Engineer: The target is bacterial gluconokinase: MTPDPAHPIVILMGVSGAGKTTVGRALAERTGWAFIDADDVHPPENVAKMARGEPLTDADREPWLRALAALIDAHRARGGALVLACSALRARYRDLLRRPEVRFVFLEGDRETIRERLEARTGHYMKAGLLKSQFEALERPRHALVLDVRRSVPELVEAVVRYLENQPEDR

The starting nanobody, numbered sequentially along its chain, is: QVQLQESGGGLVQPGGSLRLSCAASGSTSSISYWGWYRQPPGKQREWVATIFSGGSINYADSVKGRFAISRDNAKNTVYLQMNDLKPEDTAVYYCNALVGPKLSWGQGTQVTVSS

Backbone model:
């Protein structure tokens, strides 16, 4: 029996309201893997800016993305397998995080489905501009498992588990 | 540069408790993340717990309910309170901390749970 040389990383991506954190926590519980929500990694300056309702620029995101990359590298090498919830809407953000052990899972939903879920969660209308800007920023990934957000959380988790186990025949 | 030093390890009987500390020195003004990891004998290092500057905390399932991570920002120190220790918790325990885009690791402290 040969020990594994490196630890897998799953990045759950998608717009706000797609269920990244909910599915991510459930997946981590199912697998025993670490869970990190990328929003927890923002420097205080970004947190303050988001609290004021100001959109982040690419310059604001640079140190955040580098911090995420450092966490990915620590986990793939020595920290164990990781589930990372991260919007990762732009291809260049995904390229900064990409490693051989990283697999992207895209939680996909149309604007109306996402809007309804956000409104049900908050009890208030979602600002159309904020949701619209997220969908406009989204560059659909070419190399990801794509899952429909309307599926139940258990179904989504099992789909990801099967995707991770999709290796050449073994047993 | 940030340097991390773990302390508080030792030998303890099953069911006992230990409190690990990890103190950061150097350029510590913006620690956004603290983590505890462990490496059991003959196994790969595995994640135990994390705490973020915003207060968010996560635990590995194997320690949930028994271990508690906390921090003291004034002392630039993270703690791991380990209760109801089991032989399976025997490992070298490491902390890490994220300062800006750089992740630093401590040297490790041995925890041995044995009769």
């Amino acid at each position: 029996m040969t020990p594994d040389p490196a630890h897998p990383i799953v990045i759950l991506m998608g717009v706000s309201g797609a269920g990244k954190t909910t599915v991510g926590r459930a997946l981590a519980e199912r697998t025993g893997w670490a869970f990190i929500d990328a929003d927890d990694v923002h420097p205080p300056e970004n947190v303050a800016k988001m609290a004021r309702g100001e959109p982040l620029t690419d310059a604001d995101r640079e140190p955040w993305l580098r911090a995420l990359a450092a966490l990915i590298d620590a986990h793939r090498a020595r920290g164990g397998a990781l589930v990372l919830a991260c919007s990762a809407l732009r291809a260049r953000y995904r390229d900064l995080l990409r490693r051989p052990e990283v697999r992207f899972v895209f939680l996909e939903g149309d604007r109306e489905t996402i809007r309804e879920r956000l409104e049900a969660r908050t009890g208030h209308y979602m600002k159309a501009g904020l949701l619209k800007s997220q969908f406009e920023a989204l560059e659909r990934p070419r190399h990801a498992l794509v899952l429909d957000v309307r599926r139940s959380v258990p179904e989504l988790v099992e789909a990801v588990v099967r995707y991770l186990e999709n290796q050449p025949e073994d047993r | 540069q940030v340097q991390l030093q773990e302390s508080g390890g030792g030998l303890v009987q099953p069911g006992g408790s230990l409190r690990l500390s990890c103190a950061a020195s150097g350029s510590t003004s913006s620690i956004s993340y603290w983590g505890w990891y462990r490496q059991p004998p003959g196994k790969q290092r595995e994640w135990v717990a994390t705490i973020f500057s915003g207060g968010s905390i996560n635990y590995a399932d194997s320690v949930k309910g028994r271990f508690a991570i906390s921090r003291d920002n004034a002392k630039n120190t993270v703690y791991l309170q380990m209760n109801d220790l089991k032989p399976e918790d025997t490992a070298v325990y490491y902390c890490n901390a994220l300062v800006g885009p750089k992740l630093s690791w401590g040297q490790g402290t041995q925890v041995t749970v044995s009769s």

Analyst: Every structure and binding outcome here is computed, not measured.

Engineer: Does Phe52→Tyr + Ser56→Gln + Gly100→Ser + Leu103→Phe bind more poorly than the starting design?

Analyst: Yes, it is predicted to be far worse, with no reliable pose. Originally, CDR2's Phe52 rests on target Ile36, Asp40 and Val41, and Ser56 hydrogen-bonds to Asp40. In CDR3, Gly100 grazes target Ala67 and Leu103 meets Ala74. No single change can be blamed.

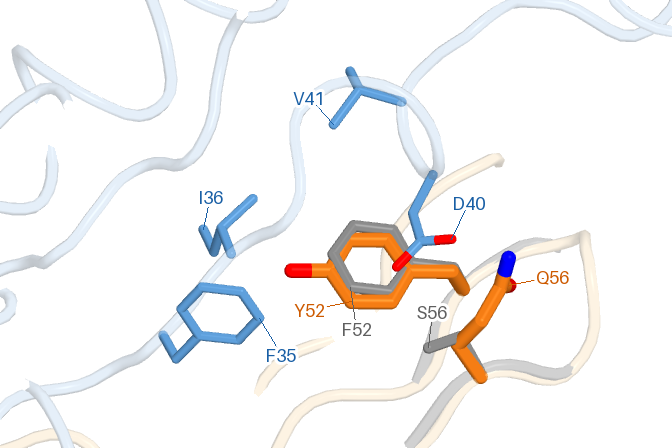
Phe52→Tyr and Ser56→Gln are overlaid on the earlier pose near target Ile36, Asp40 and Val41, with old side chains gray, new ones orange and target residues blue. The close-ups each come from a single predicted structure, whose polar contacts are dashed; some don't hold up in repeat predictions, and the text doesn't count them.

Engineer: Estimate how Ser56→Leu alone affects binding.

Analyst: It likely impairs it severely, and the model cannot place the mutant confidently. Leucine cannot hydrogen-bond to target Asp40, an anchor this starting design may depend on.

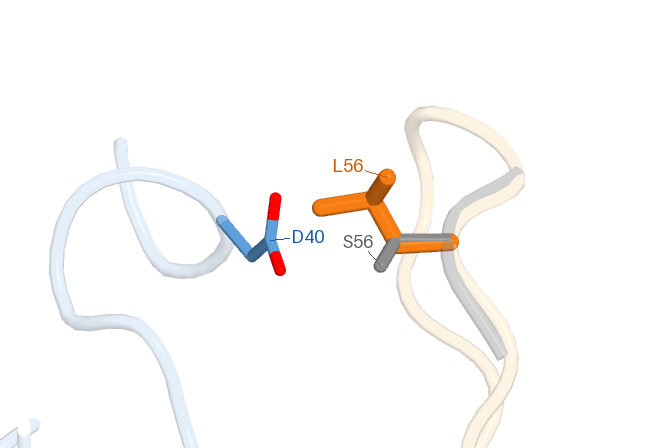
Ser56→Leu is overlaid on the earlier pose beside target Asp40.

Engineer: Does Asn58→Phe make the binder stick better?

Analyst: No, predicted binding is far worse, without a dependable pose. This CDR2 asparagine hydrogen-bonds to target Arg25. A bulky, nonpolar ring cannot keep that bond, which probably explains the loss.

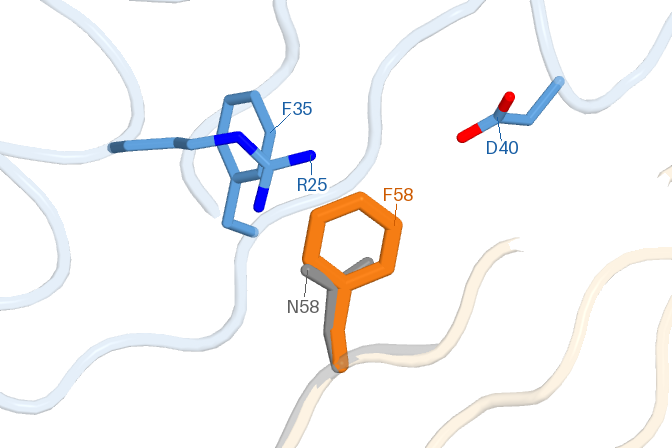
Asn58→Phe is overlaid on the earlier pose near target Arg25, Phe35 and Asp40.

Engineer: Should Phe52→Arg + Leu98→Trp + Gly100→Ile + Leu103→Lys bind worse?

Analyst: Yes, far worse in the prediction, with no settled placement. CDR3's Leu98 normally lies against Ala67 and Leu71 on a target helix. Added bulk there, or charges replacing the nonpolar Phe52 and Leu103, could be responsible.

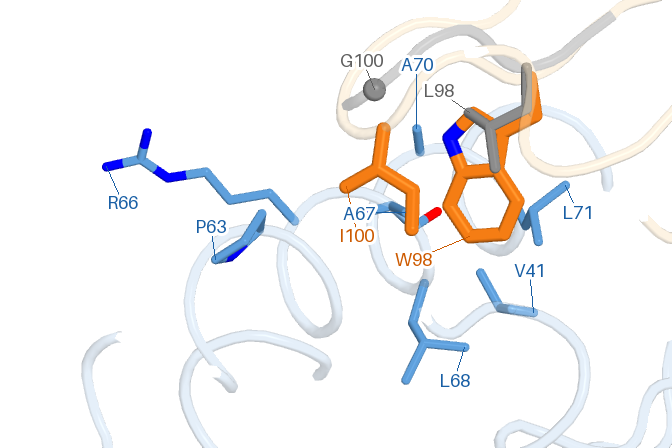
Leu98→Trp and Gly100→Ile are overlaid on the earlier pose near target Val41, Ala67 and Leu71.

Engineer: Is it true that Ser56→Asp weakens binding?

Analyst: Yes, the predicted drop is large, and the pose is uncertain. A hydrogen-bond donor facing target Asp40 becomes a negative charge, so repulsion is plausible.

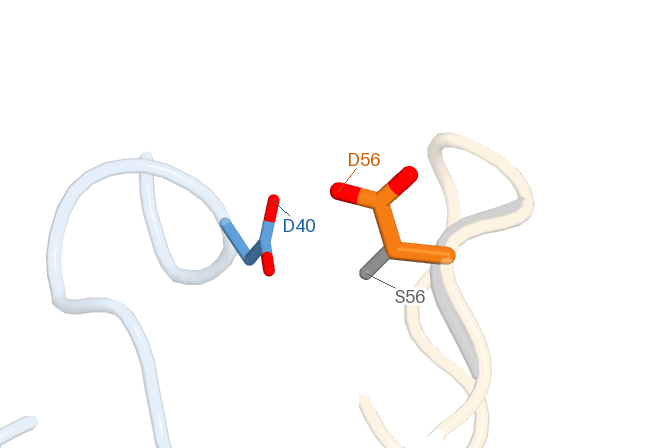
Ser56→Asp is overlaid on the earlier pose beside target Asp40.

Engineer: What is your estimate for Tyr33→Val + Ser56→Ile + Val99→Ala + Pro101→Ser?

Analyst: It likely impairs binding greatly, and no trustworthy complex emerges. Beforehand, CDR1's Tyr33 touches target Leu71, CDR3's Pro101 touches target Arg66, and Val99 has no lasting partner. Isoleucine also forfeits the hydrogen bond to Asp40, but the effects cannot be separated.

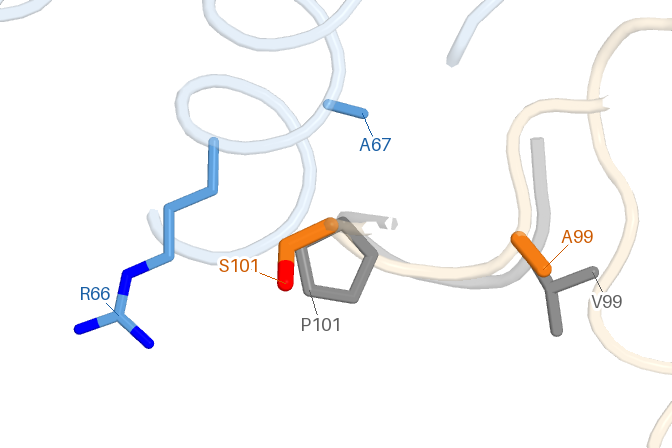
Pro101→Ser and Val99→Ala are overlaid on the earlier pose near target Arg66 and Ala67.

Engineer: Does Ser56→Arg make it hold the target more tightly?

Analyst: Yes, predicted binding improves, making this the best design so far. Where serine offered a hydrogen bond, arginine lies against target Asp40 and forms a salt bridge. That attraction apparently outweighs the nearby positive charge of target Arg25.

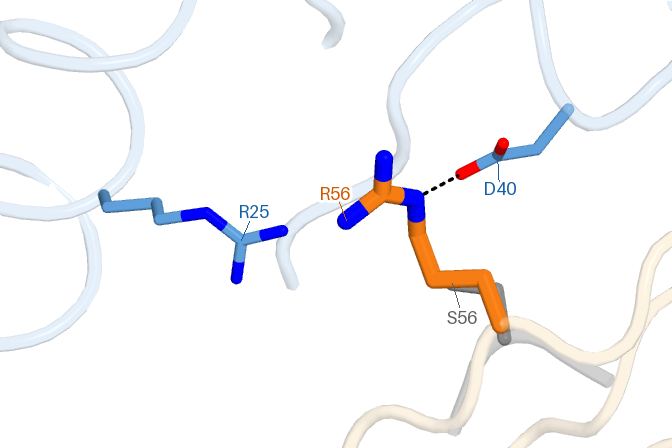
Ser56→Arg is shown with target Arg25 and Asp40.

Engineer: Should adding Pro101→Ala make it bind worse?

Analyst: No, it should bind better, and the change is kept. Alanine contacts target Arg66 as proline did, while framework Trp105 gains contact with target Gly79. Removing proline's rigid ring may let CDR3 settle, though the contacts do not establish that.

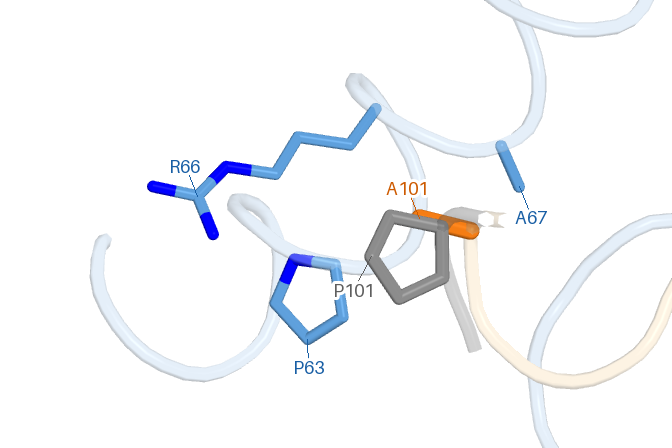
Pro101→Ala is shown with target Pro63, Arg66 and Ala67.

Engineer: Does Tyr33→Leu + Phe52→Ser + Gly54→Arg bind more poorly than the best design so far?

Analyst: No, it is predicted to bind more strongly, and all three carry forward. Position 33 keeps target Ile36 and trades Leu71 for Val41. Ser52 gives up Ile36 and Val41, retaining only Asp40. In CDR2, Arg54 reaches target Val47, where glycine had no steady partner.

Elsewhere, binder Arg56 adds a salt bridge to target Asp37, Asn58 meets target Phe35, and Leu98 meets target Val41. Shedding two aromatic rings may allow a closer fit, but the credit is shared.

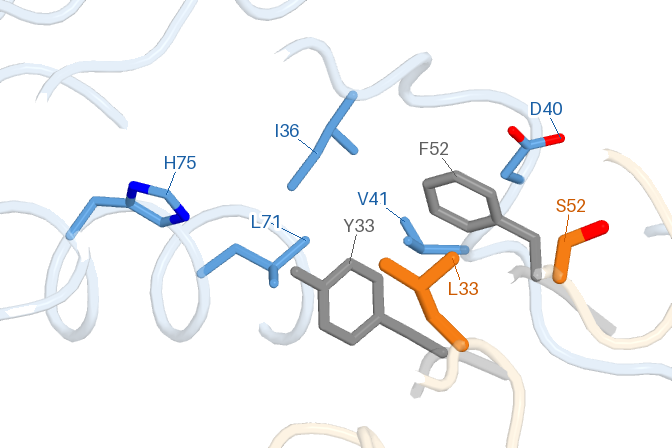
Tyr33→Leu and Phe52→Ser are shown with target Ile36, Asp40, Val41 and Leu71.

Engineer: Estimate the effect of Ser52→Leu on that design.

Analyst: It likely impairs binding sharply, leaving no convincing pose. Serine sits against target Asp40. Although the earlier designs accommodate phenylalanine here, the rearranged interface may lack room for a large nonpolar group.

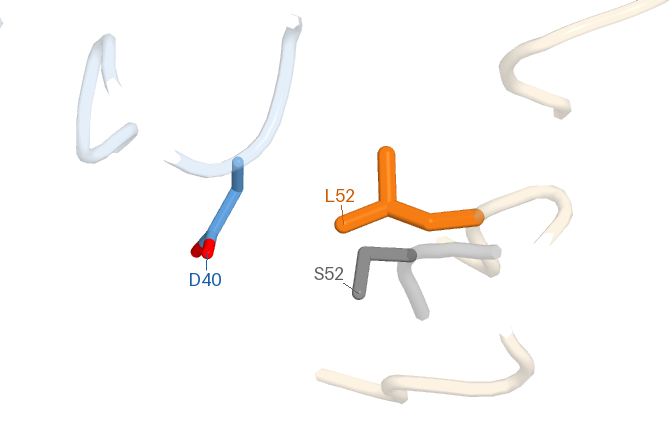
Ser52→Leu is overlaid on the earlier pose beside target Asp40.

Engineer: Does Thr28→Ile + Ser30→Thr + Ser32→Leu + Val99→Glu make it stick better?

Analyst: Yes, the prediction improves, and this becomes the best design so far. In CDR1, Thr30 rests on target Pro44, which serine only brushed. Leu32 keeps serine's contact with target Val41, and Leu33 regains target Leu71. Positions 28 and 99 make no steady contact before or after. Fuller nonpolar packing is a plausible cause, though no change is isolated.

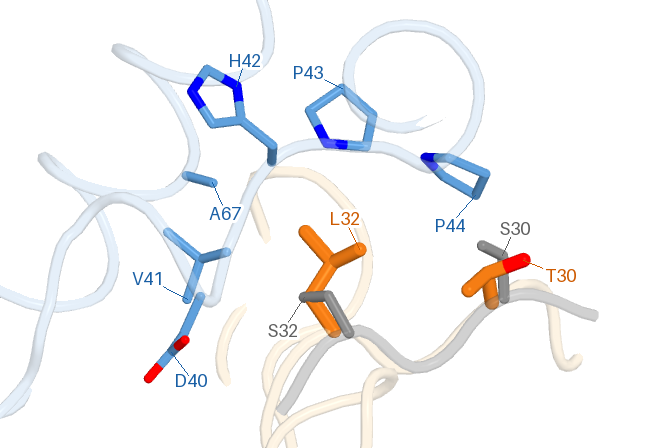
Ser32→Leu and Ser30→Thr are shown with the target stretch from Asp40 to Pro44.

Engineer: Should Ser52→Phe + Arg54→Thr + Leu103→Tyr bind worse than that?

Analyst: Yes, it is predicted to be far worse. Phe52 adds target Ile36 to its Asp40 contact, Thr54 loses target Val47 and only grazes Asp40, and Tyr103 keeps leucine's target partners, Leu71 and Ala74. Binder Asn58 gains a hydrogen bond to target Phe35's backbone, but Leu33 loses Ile36, Val41 and Leu71. The ring at 52 may displace it, consistent with the Ser52→Leu result.

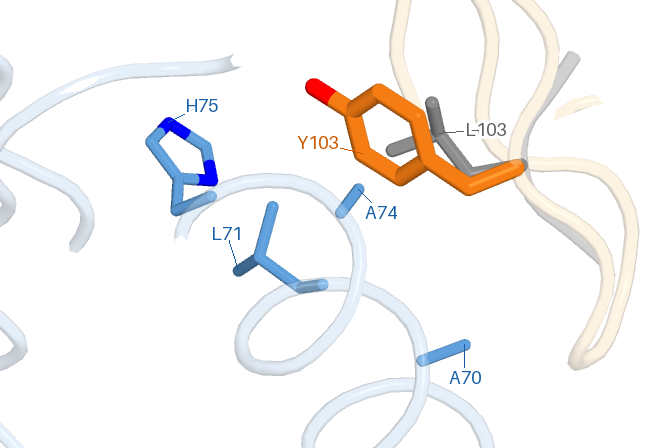
Leu103→Tyr is shown with target Ala70, Leu71, Ala74 and His75.

Engineer: Is it true that Thr30→Ser + Arg56→Val + Leu103→Phe binds more poorly?

Analyst: No, predicted binding is comparable, and the mutant is not adopted. Ser30 still touches target Pro44, and Phe103 keeps target Leu71 and Ala74. Val56 contacts Asp40 without either salt bridge, and binder Leu33 loses Leu71. Perhaps this more developed interface depends less on position 56, or valine's distance from Arg25's charge or another change compensates.

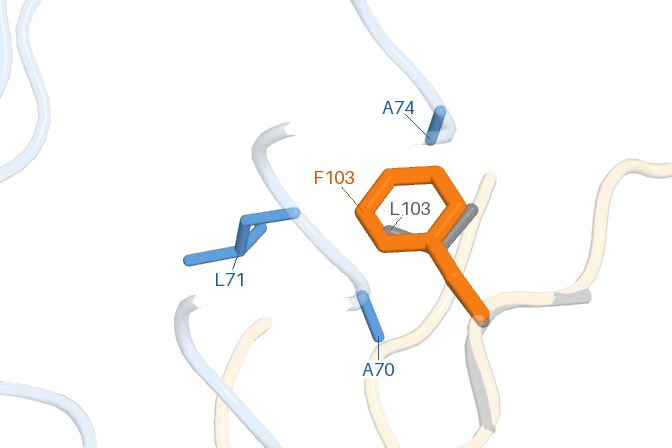
Leu103→Phe is shown with target Ala70, Leu71 and Ala74.

Engineer: Estimate how Ser53→Gly + Ala101→Ser + Leu103→Ile fares.

Analyst: It likely maintains binding, so the best design so far stays. Position 53 in CDR2 has no steady contact either way, Ser101 retains target Arg66, and Ile103 adds target Ala70 to Leu71 and Ala74. These sites seem to tolerate modest substitutions.

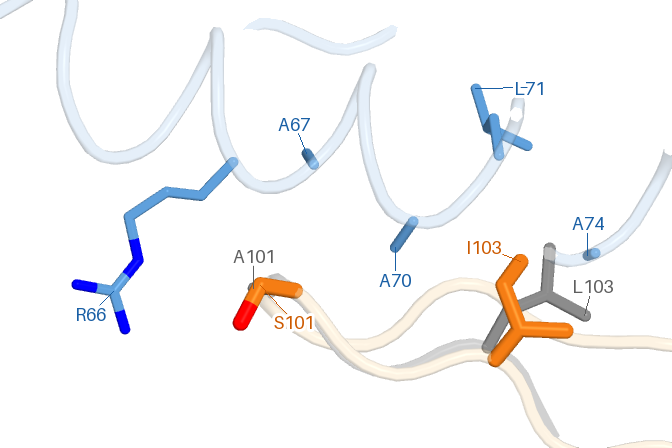
Leu103→Ile and Ala101→Ser are shown with target Arg66, Ala70, Leu71 and Ala74.

Engineer: Does Leu33→Ile make the binder stick better?

Analyst: No, predicted binding is worse. Isoleucine keeps target Ile36 and Val41 but loses Leu71, while framework Trp47 gains target Trp33. Branching nearer the backbone may fit less well. The missing Leu71 contact is an incomplete explanation, since the mutant carrying Val56 loses it without an overall penalty.

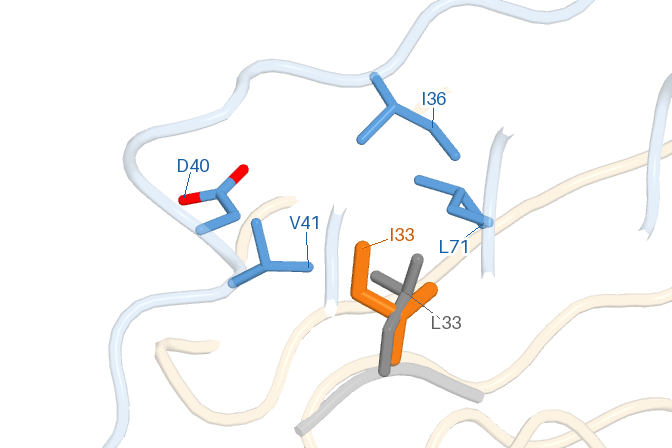
Leu33→Ile is shown with target Ile36, Asp40, Val41 and Leu71.

Engineer: Which design is best overall?

Analyst: It combines Thr28→Ile + Ser30→Thr + Ser32→Leu + Tyr33→Leu + Phe52→Ser + Gly54→Arg + Ser56→Arg + Val99→Glu + Pro101→Ala. It is predicted to bind far better than the start, with a confidently modelled interface.

Its sequence is: QVQLQESGGGLVQPGGSLRLSCAASGSISTILLWGWYRQPPGKQREWVATISSRGRINYADSVKGRFAISRDNAKNTVYLQMNDLKPEDTAVYYCNALEGAKLSWGQGTQVTVSS

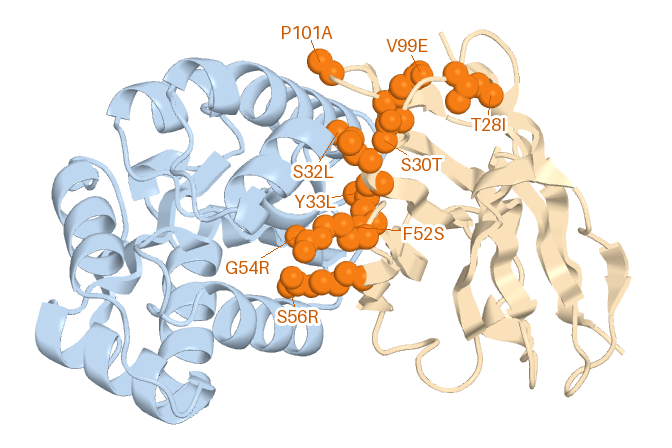
The final complex shows the target in pale blue, the binder in pale orange and side chains differing from the start as orange spheres.

Engineer: What does this target want from a binder?

Analyst: The predictions favor nonpolar coverage of target Ile36, Val41, Ala67, Leu71 and Ala74, supplied by binder leucines 32, 33, 98 and 103. Position 33 prefers leucine to isoleucine, while 103 appears more tolerant. Binder Thr30 and Arg54 extend the contact to target Pro44 and Val47, and alanine beats proline at 101.

Around target Asp37 and Asp40, they favor a small serine at binder position 52 and arginine at 56, although the arginine seems less essential in the final interface. Binder Asn58 supplies a hydrogen bond to target Arg25. Framework Tyr37, Trp47 and Trp105 meet target His75, Ala34 and Arg78 respectively, though their importance is untested.

The predictions argue against negative charge at binder position 56, leucine there in the starting design, phenylalanine at 58, and bulk at 52 once Leu33 and Arg54 are in place.